What Suits a Minibinder for a Bacillales ABC Transporter Domain

The target is an ABC transporter domain-containing protein from Bacillales.

Target sequence: MKLNNYSLKVKNKQLVDNCDLNFYLGQINHIVGKNGVGKSLLAKDFLLNNSGNIPKSISQNVTLISSSSNIPNDITKDFLLSLLKSKFENNRQTFDKIYNILNIEAIPSNVLLKNLSDGQKQKLKLLSFLLEDHDLIILDEVTNALDKKTVNEIYEFLNDFIQSHQTKTIINITHNLSDLSALPGKYFIFKDLQIEEYQSKEEVINDYINL

Starting binder sequence: NDDDEFEKAYEEAQEKLEELMRKLAKAYKKVKKKGSDPAVIKKAKEIMIAILNLFKRLDLFKNDKDNKEEIKDIFKNFIKDVVDFIIFLLRSME

Here is the predicted structure of the unmutated complex.
């Protein structure tokens, strides 16, 4: 994905100024930045186009998954799965793959979603949103505040998913440097109104620590 | 102020969608068990899927003040249609 001269301004604060964005197909593109630099606003702009700088061909083909992404809480896992199977009946292979790799079977079937752990709910969110089958996937802090076992399951899933979906682009927006070690890909720093690519994760980590 | 008013409206919309999904899911289970018309079963699923889609979109609108009025109109009309259909389902079980 390429965007020339991208700018983002929110409530009179400039976040990105005239930046060329070049994200790689079939890769996980990590964007690292300090809290408060505008990472979540950047993620939302790709879908909402509040900047006016995102073409419809991109904004209509984006799935955004964030910590605030919603699914209904007053239904059971089995009921949610039945709705997803009905909505995405022509995408059953992807449903089965995500279901198996994230071990959705182990999540209690007859418990309301509001009574599930945050890790269990995050797995159901990933399933629900990734079935939309868009070409650009933006992950905004999707491993934040989860237990280590769940995080490792999500890492294994994301590595397998991108390998089997080479026509897709994943943007992983994170402040967690463990993501960079677990998920090989491309590395960018969001700082100084720019999003700049680095040659290696070591260079990104070194510069990020000094921010 | 306007941000506080919008946040309250967002929370009320989210609570209403939860209520509608819960009520429709209960009515759907009863209607499906009773062996109702396949067309009614299909429409109930379509509405529950539309509620699911609104849950996904509602988070995106939390900070989208510029589209507030358009969002309100779409949401109001959808809520009315869902309530009317729930009433229809409940009457069909009598």
């Amino acid at each position: 994905m390429k965007l020339n001269n991208y700018s983002l301004k929110v409530k009179n604060k400039q976040l990105v100024d005239n930046c060329d964005l070049n994200f790689y197909l079939g890769q996980i593109n990590h964007i690292v930045g300090k809290n408060g630099v505008g990472k979540s606003l950047l993620a939302k702009d790709f879908l909402l186009n509040n900047s006016g700088n995102i073409p419809k061909s991109i904004s209509q083909n984006v799935t955004l998954i964030s910590s605030s992404s919603n699914i209904p809480n007053d239904i059971t896992k089995d009921f949610l799965l039945s709705l997803l199977k009905s909505k995405f009946e022509n995408n059953r292979q992807t449903f089965d793959k995500i279901y198996n790799i994230l071990n959705i079977e182990a999540i209690p079937s007859n418990v309301l979603l509001k009574n599930l752990s945050d890790g269990q709910k995050q797995k159901l969110k990933l399933l629900s949103f990734l079935l939309e089958d868009h070409d650009l996937i933006i992950l905004d802090e999707v491993t934040n505040a989860l237990d280590k076992k769940t995080v490792n399951e999500i890492y294994e899933f994301l590595n397998d998913f991108i390998q089997s979906h080479q026509t897709k682009t994943i943007i992983n927006i994170t402040h967690n440097l463990s993501d960079l070690s677990a998920l090989p890909g491309k590395y960018f720093i969001f700082k100084d109104l720019q999003i700049e690519e680095y040659q290696s994760k070591e260079e990104v980590i070194n510069d990020y620590i000094n921010l | 102020n306007d941000d506080d008013e919008f946040e309250k409206a967002y929370e009320e919309a989210q609570e209403k969608l939860e209520e509608l999904m819960r009520k429709l899911a209960k009515a759907y289970k009863k209607v499906k068990k009773k062996g109702s018309d396949p067309a009614v079963i299909k429409k109930a699923k379509e509405i529950m899927i539309a509620i699911l889609n609104l849950f996904k979109r509602l988070d995106l609108f939390k900070n989208d003040k510029d589209n507030k009025e358009e969002i309100k109109d779409i949401f109001k009309n959808f809520i009315k249609d869902v309530v009317d259909f729930i009433i229809f389902l409940l009457r069909s079980m009598e």

Every structure and every change in binding described here is computed by a model that judges predicted interfaces; none is measured.

Give a verdict on tyrosine in place of the binder's Phe55: tighter, looser, or same binding?

Result: Looser, by a wide margin, according to the prediction. The current lead stays as it is. Phe55 sits on the binder's second helix, where its ring rests against Asn70 and Pro72 of the target. With tyrosine, the model no longer settles on a reliable way for the two proteins to dock. Tyrosine keeps the aromatic ring but adds a polar hydroxyl, which this spot probably does not accommodate well.

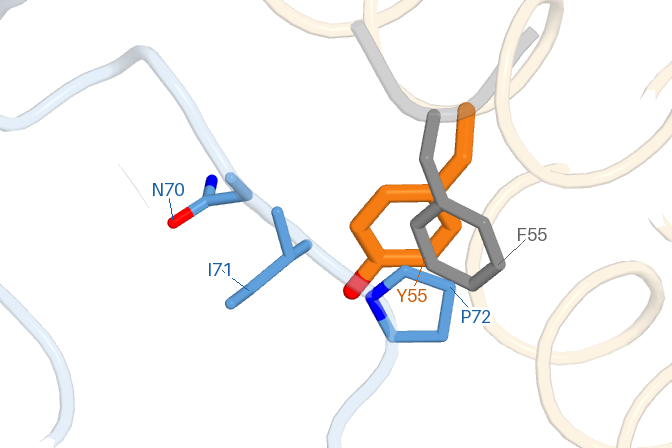
Tyrosine in place of binder Phe55, with the old side chain gray, the new one orange, and target Asn70, Ile71 and Pro72 blue. Only one of the repeated predictions is pictured each time, with dashes for its possible hydrogen bonds; the description keeps to bonds found in a majority of the models.

Would the variant with glutamine in place of the binder's Asp59 outcompete the current lead for the target?

Result: Plausibly not; the two look evenly matched in the prediction, and the lead is kept. Asp59, on helix 2, lies against target Ser68. Glutamine shifts that contact to the neighboring Ser69, while the binder's Lys45 loses its hydrogen bond to target Ser86. One polar side chain replaces another beside small polar serines, which may be why so little changes overall.

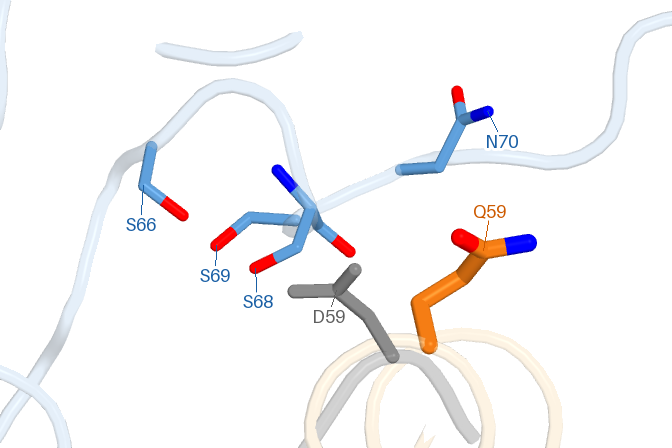
Glutamine in place of binder Asp59, shown with target Ser66, Ser68, Ser69 and Asn70.

Does the candidate with tryptophan in place of the binder's Ala25 still hold onto the target as well as before?

Result: Yes, about as well, the model predicts, so the current lead does not change. Ala25, on helix 1, meets only Phe79 of the target. Tryptophan reaches much further, touching Asp74, Ile75, Thr76, Phe79 and Leu112. The binder's Glu18 also gains a hydrogen bond to Asn73, but its Ile49 loses contact with Ser86. The larger contact area brings no predicted gain, and the contacts do not fully explain why.

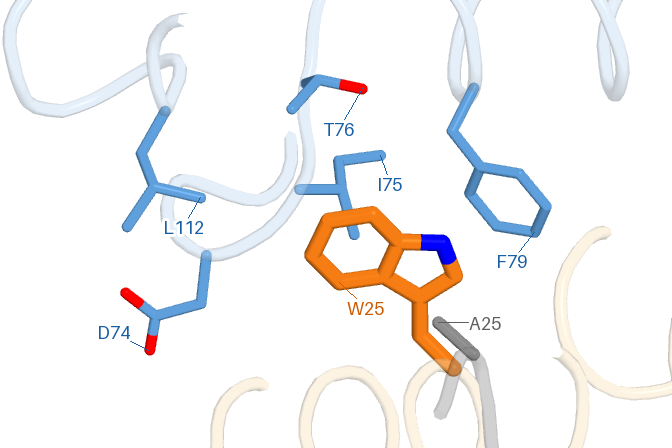
Tryptophan in place of binder Ala25, shown with target Asp74, Ile75, Thr76, Phe79 and Leu112.

Is the interaction with the target likely to be reinforced by lysine in place of the binder's Glu18?

Result: No, it is likely undermined, and the predicted loss is large. The lead keeps Glu18. This helix 1 residue touches Pro72 and Asn73, and its side chain hydrogen-bonds to the target's backbone at Asn73 and Asp74. It also places a negative charge near the negative Asp74. Lysine reverses that charge, yet the model finds no dependable docked arrangement. Opposite charges attract, so the charge near Asp74 cannot account for this failure, and the contacts leave it unexplained.

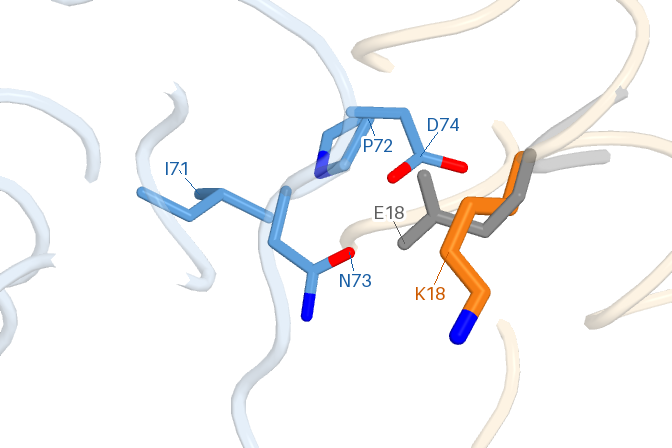
Lysine in place of binder Glu18, shown with target Ile71, Pro72, Asn73 and Asp74.

Claim: the variant with methionine in place of the binder's Ala25 and the current lead bind the target about equally. True or false?

Result: True, about equally, as far as the model can tell. Alanine therefore remains in the lead. Methionine keeps the contact with target Phe79 and adds one with Ile75. This is a hydrophobic side chain meeting hydrophobic neighbors, so the mutation is compatible with the site, but the extra contact earns no predicted advantage.

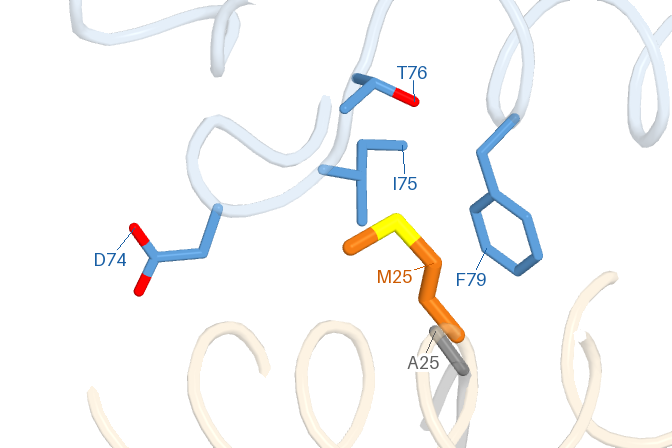
Methionine in place of binder Ala25, shown with target Asp74, Ile75, Thr76 and Phe79.

Is binding to the target diminished in the variant with phenylalanine in place of the binder's Tyr28?

Result: Yes, diminished, the prediction says, and the lead keeps its tyrosine. Tyr28 lies on helix 1 with its side chain against target Phe79. Phenylalanine retains the ring but loses the hydroxyl, and its contact with Phe79 shrinks to almost nothing. Elsewhere, the binder's Phe55 picks up a contact with Ile71. The weakened contact at Phe79 is a likely contributor to the loss, though not a proven one.

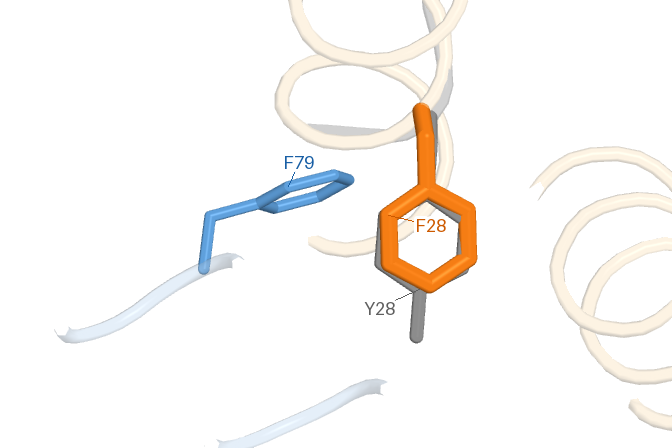
Phenylalanine in place of binder Tyr28, shown with target Phe79.

Give a verdict on alanine in place of the binder's Leu52: tighter, looser, or same binding?

Result: Looser, and by a large amount, in the model's estimate. Leu52 stays in the current lead. From helix 2 it fills space against target Pro72 and Leu80. Alanine is still hydrophobic but much smaller, and the predicted complex loses its well-defined arrangement. The likely reason is that too little side chain remains to fill this greasy site.

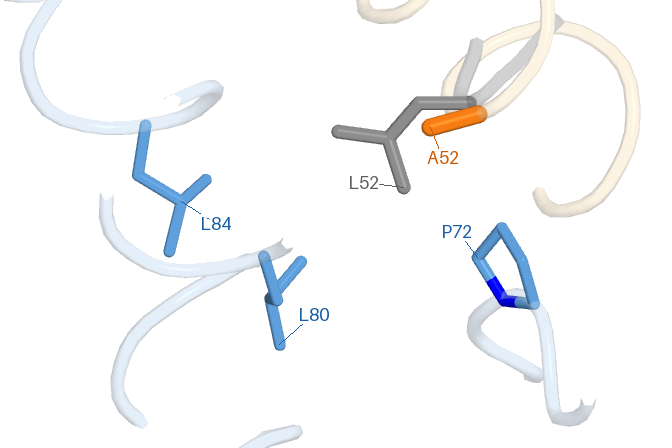
Alanine in place of binder Leu52, shown with target Pro72, Leu80 and Leu84.

Would the variant with phenylalanine in place of the binder's Lys29 outcompete the current lead for the target?

Result: No, plausibly it would lose; the prediction is worse, and the lead keeps Lys29. Lysine here, on helix 1, lies along target Phe79, and phenylalanine touches the same residue. The binder's Phe55 gains Ile71 and its Asn63 gains Leu48, while its Leu60 gives up Leu47. Two aromatic rings meeting might look promising, but these mixed changes do not show clearly why the candidate falls behind.

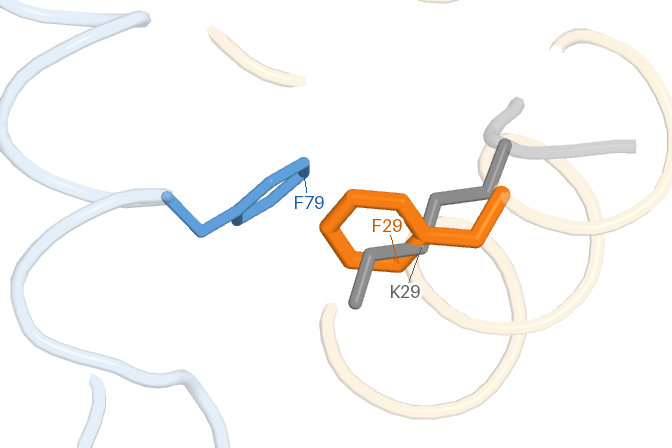
Phenylalanine in place of binder Lys29, shown with target Phe79.

Does the candidate with leucine in place of the binder's Met21 still hold onto the target as well as before?

Result: No, it is predicted to hold on far less well, so methionine stays in the lead. Met21, on helix 1, nestles against target Pro72 and Ile75. Leucine is also hydrophobic, yet the model cannot place the complex with confidence. Because greasiness is preserved, the difference probably lies in shape: methionine is longer and unbranched.

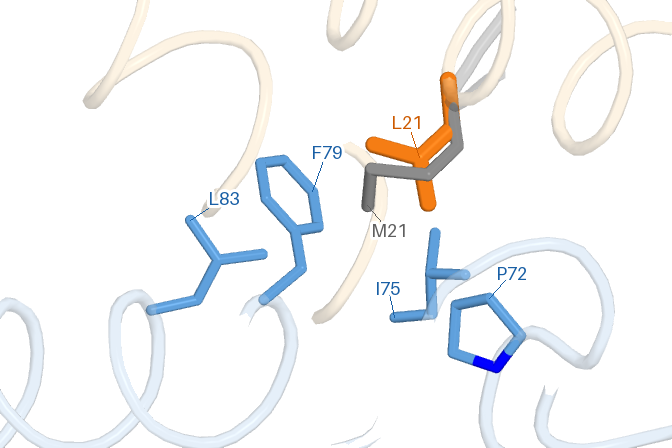
Leucine in place of binder Met21, shown with target Pro72, Ile75, Phe79 and Leu83.

Is the interaction with the target likely to be reinforced by glutamine in place of the binder's Ile49?

Result: No, it is likely undermined, with a large predicted loss. The current lead retains Ile49, a helix 2 residue that touches Ser86 and Lys87 of the target. Glutamine exchanges a hydrophobic side chain for a polar one, and no trustworthy docking emerges. Although both target neighbors are polar or charged, the position seems to need a hydrophobic side chain.

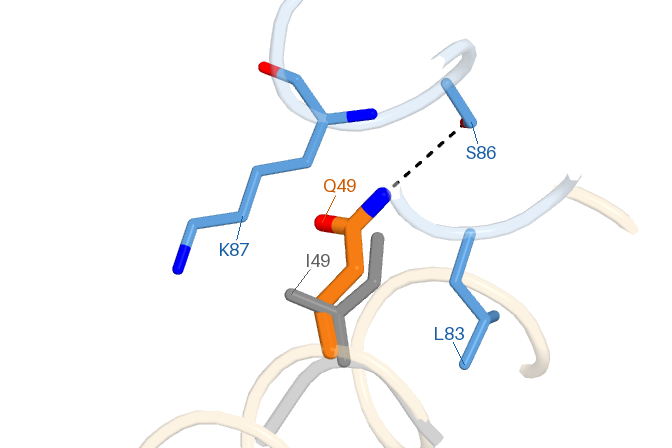
Glutamine in place of binder Ile49, shown with target Leu83, Ser86 and Lys87.

Claim: the variant with threonine in place of the binder's Asp59 and the current lead bind the target about equally. True or false?

Result: False; the variant is predicted to bind worse, and Asp59 remains in the lead. Threonine exchanges the contact with Ser68 for one with Leu47, and its side chain forms a hydrogen bond to the target's backbone at Ser68. On paper that looks like a fair trade. The contacts therefore do not explain the loss, and a new hydrogen bond is no guarantee of stronger predicted binding.

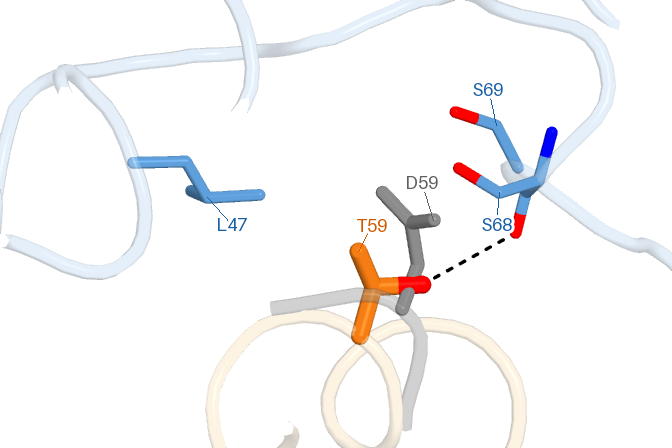
Threonine in place of binder Asp59, with the old binder laid onto the new pose and target Leu47, Ser68 and Ser69 drawn.

Is binding to the target diminished in the variant with valine in place of the binder's Leu52?

Result: Yes, diminished, and severely so in the prediction. The lead still carries leucine, which meets target Pro72 and Leu80. Valine is hydrophobic and only slightly shorter, yet the model again fails to find a reliable arrangement. As with alanine here, the probable problem is reach.

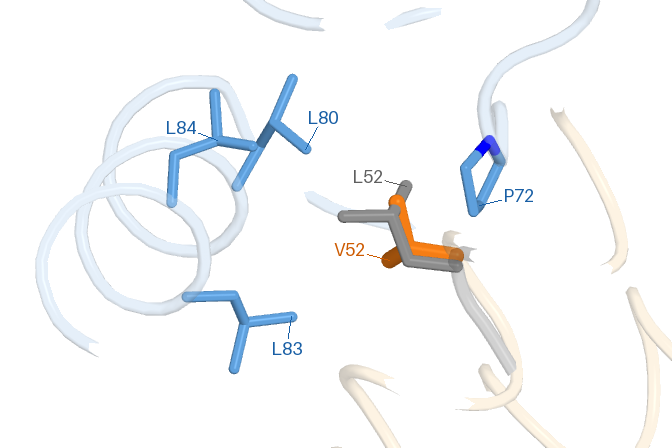
Valine in place of binder Leu52, shown with target Pro72, Leu80, Leu83 and Leu84.

Give a verdict on lysine in place of the binder's Leu52: tighter, looser, or same binding?

Result: Looser, again by a wide margin, the model predicts, and the lead is unchanged. Lysine is long enough to span the site, but it brings a positive charge to a place where leucine meets Pro72 and Leu80. No dependable docked arrangement results. Burying a charge among greasy side chains is costly, which probably matters here.

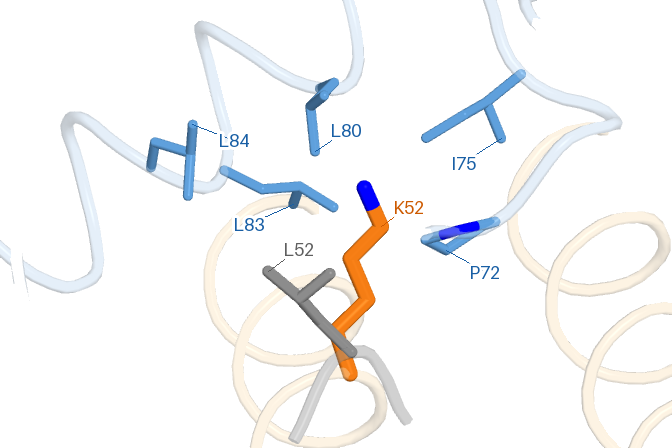
Lysine in place of binder Leu52, laid onto the earlier design's pose, with target Pro72, Ile75, Leu80, Leu83 and Leu84 drawn.

Would the variant with asparagine in place of the binder's Glu18 outcompete the current lead for the target?

Result: Yes, plausibly it would; the prediction is better, and this candidate becomes the current lead. Asparagine keeps the side-chain hydrogen bond to the backbone of target Asn73 and still touches that residue, but gives up the bond at Asp74 and the contact with Pro72. The binder's Gln14 gains a hydrogen bond to Asn70, and its Phe55 reaches Ile71. In exchange, Met21 loses Ile75, Lys45 its hydrogen bond to Ser86, and Ile49 its contact with Ser86. Removing a negative charge near Asp74 probably helps, although lysine's failure here shows that this alone is not enough.

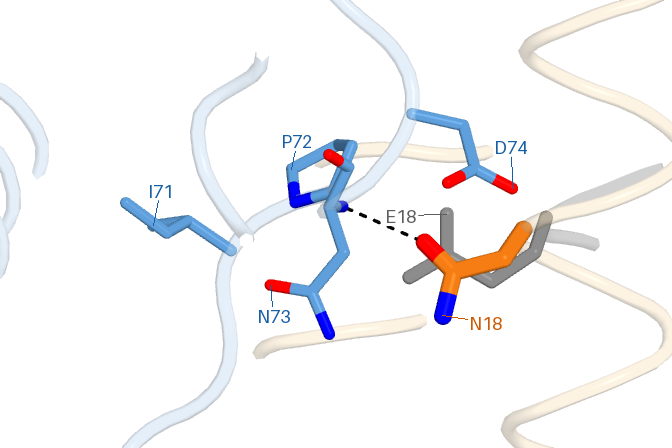
Asparagine in place of binder Glu18, shown with target Ile71, Pro72, Asn73 and Asp74.

Does the candidate with proline in place of the binder's Met21, built on the asparagine-18 lead, still hold onto the target as well as before?

Result: No, it is predicted to hold on far less well, and the lead stays put. In this lead, Met21 touches target Pro72 and Leu83. With proline, the model offers no believable docked complex. Proline disrupts helices, and this position lies within helix 1, so damage to the binder's own fold is a likely cause, along with the lost methionine side chain.

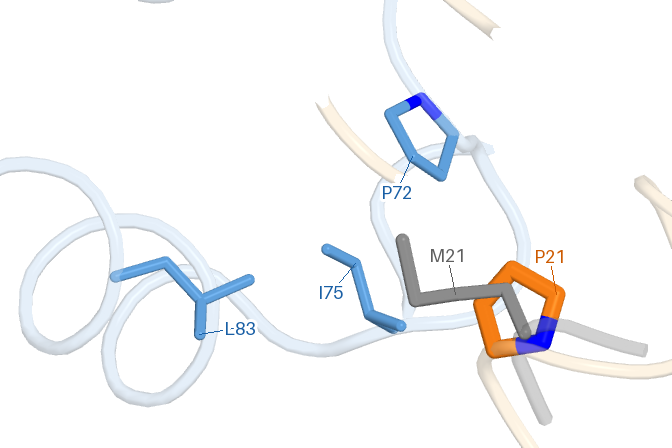
Proline in place of binder Met21, shown with target Pro72, Ile75 and Leu83.

Is the interaction with the target likely to be reinforced by glycine in place of the binder's Asp59, with asparagine 18 retained?

Result: Yes, likely reinforced; the prediction improves, and this candidate becomes the lead. Asp59 hydrogen-bonds to target Ser66 and Ser68 and touches Ser69, whereas glycine, having no side chain, only grazes Ser68 and Asn70. Elsewhere, the binder's Asn18 gains a hydrogen bond to the side chain of Asn73 and a contact with Asp74 while losing its packing against Asn73, and Ile49 regains Ser86. Tyr10 loses its hydrogen bond to Asn70, and Leu52 its contact with Leu80. The local losses do not explain the gain; it may come from these shifts elsewhere.

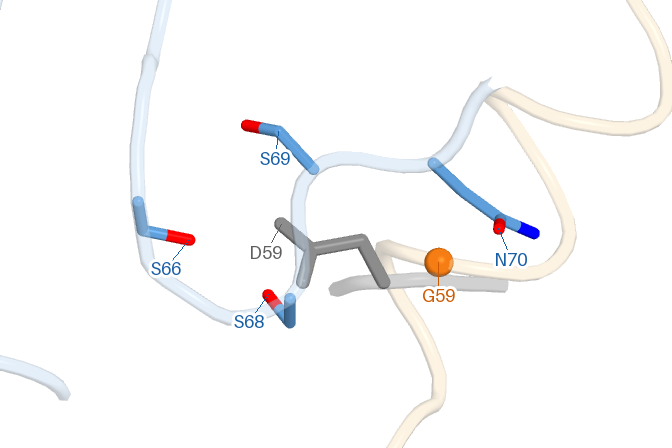
Glycine in place of binder Asp59, shown with target Ser66, Ser68, Ser69 and Asn70.

The best design overall is this last lead, carrying asparagine at 18 and glycine at 59. It is predicted to bind far better than the starting design.

Final binder sequence: NDDDEFEKAYEEAQEKLNELMRKLAKAYKKVKKKGSDPAVIKKAKEIMIAILNLFKRLGLFKNDKDNKEEIKDIFKNFIKDVVDFIIFLLRSME

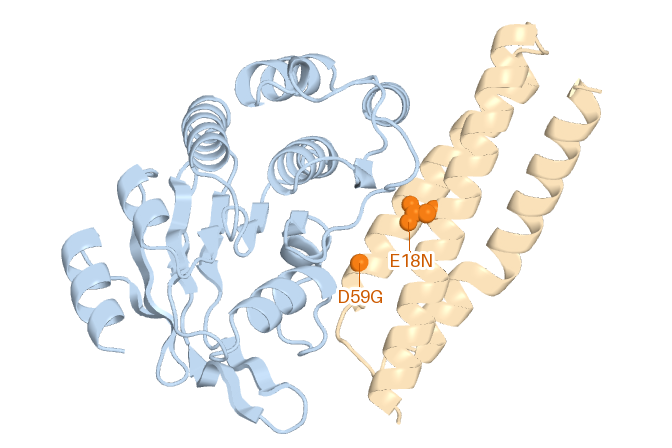
The whole final complex, with the target pale blue, the binder pale orange, and the side chains that differ from the start as orange spheres.

What does this target want from a binder? The predictions favor a hydrophobic core facing target Pro72, Phe79 and Leu83. Binder position 52 needs leucine: alanine, valine and lysine all fail badly. Position 21 favors methionine over leucine or proline, position 49 favors isoleucine over glutamine, and position 55 favors phenylalanine over tyrosine. Beside target Phe79, tyrosine at 28 and lysine at 29 are each preferred to phenylalanine, while position 25 tolerates alanine, methionine or tryptophan equally.

Near target Asn73 and Asp74, position 18 favors a small, neutral, polar asparagine over glutamate, and lysine is to be avoided. Position 59 is less easily read: glutamine matches aspartate and threonine is worse, both in the starting background, while glycine is better once asparagine 18 is present. Whether glycine would help without asparagine 18 is untested.

Charged pairs at the rim also persist in the final model, with binder Arg22 meeting target Asp74 and binder Lys56 meeting target Glu132. No mutation tests them, so keeping them is only a sensible default. Above all, the predictions advise against trimming or polarizing the hydrophobic core, and against assuming that more contacts mean better binding.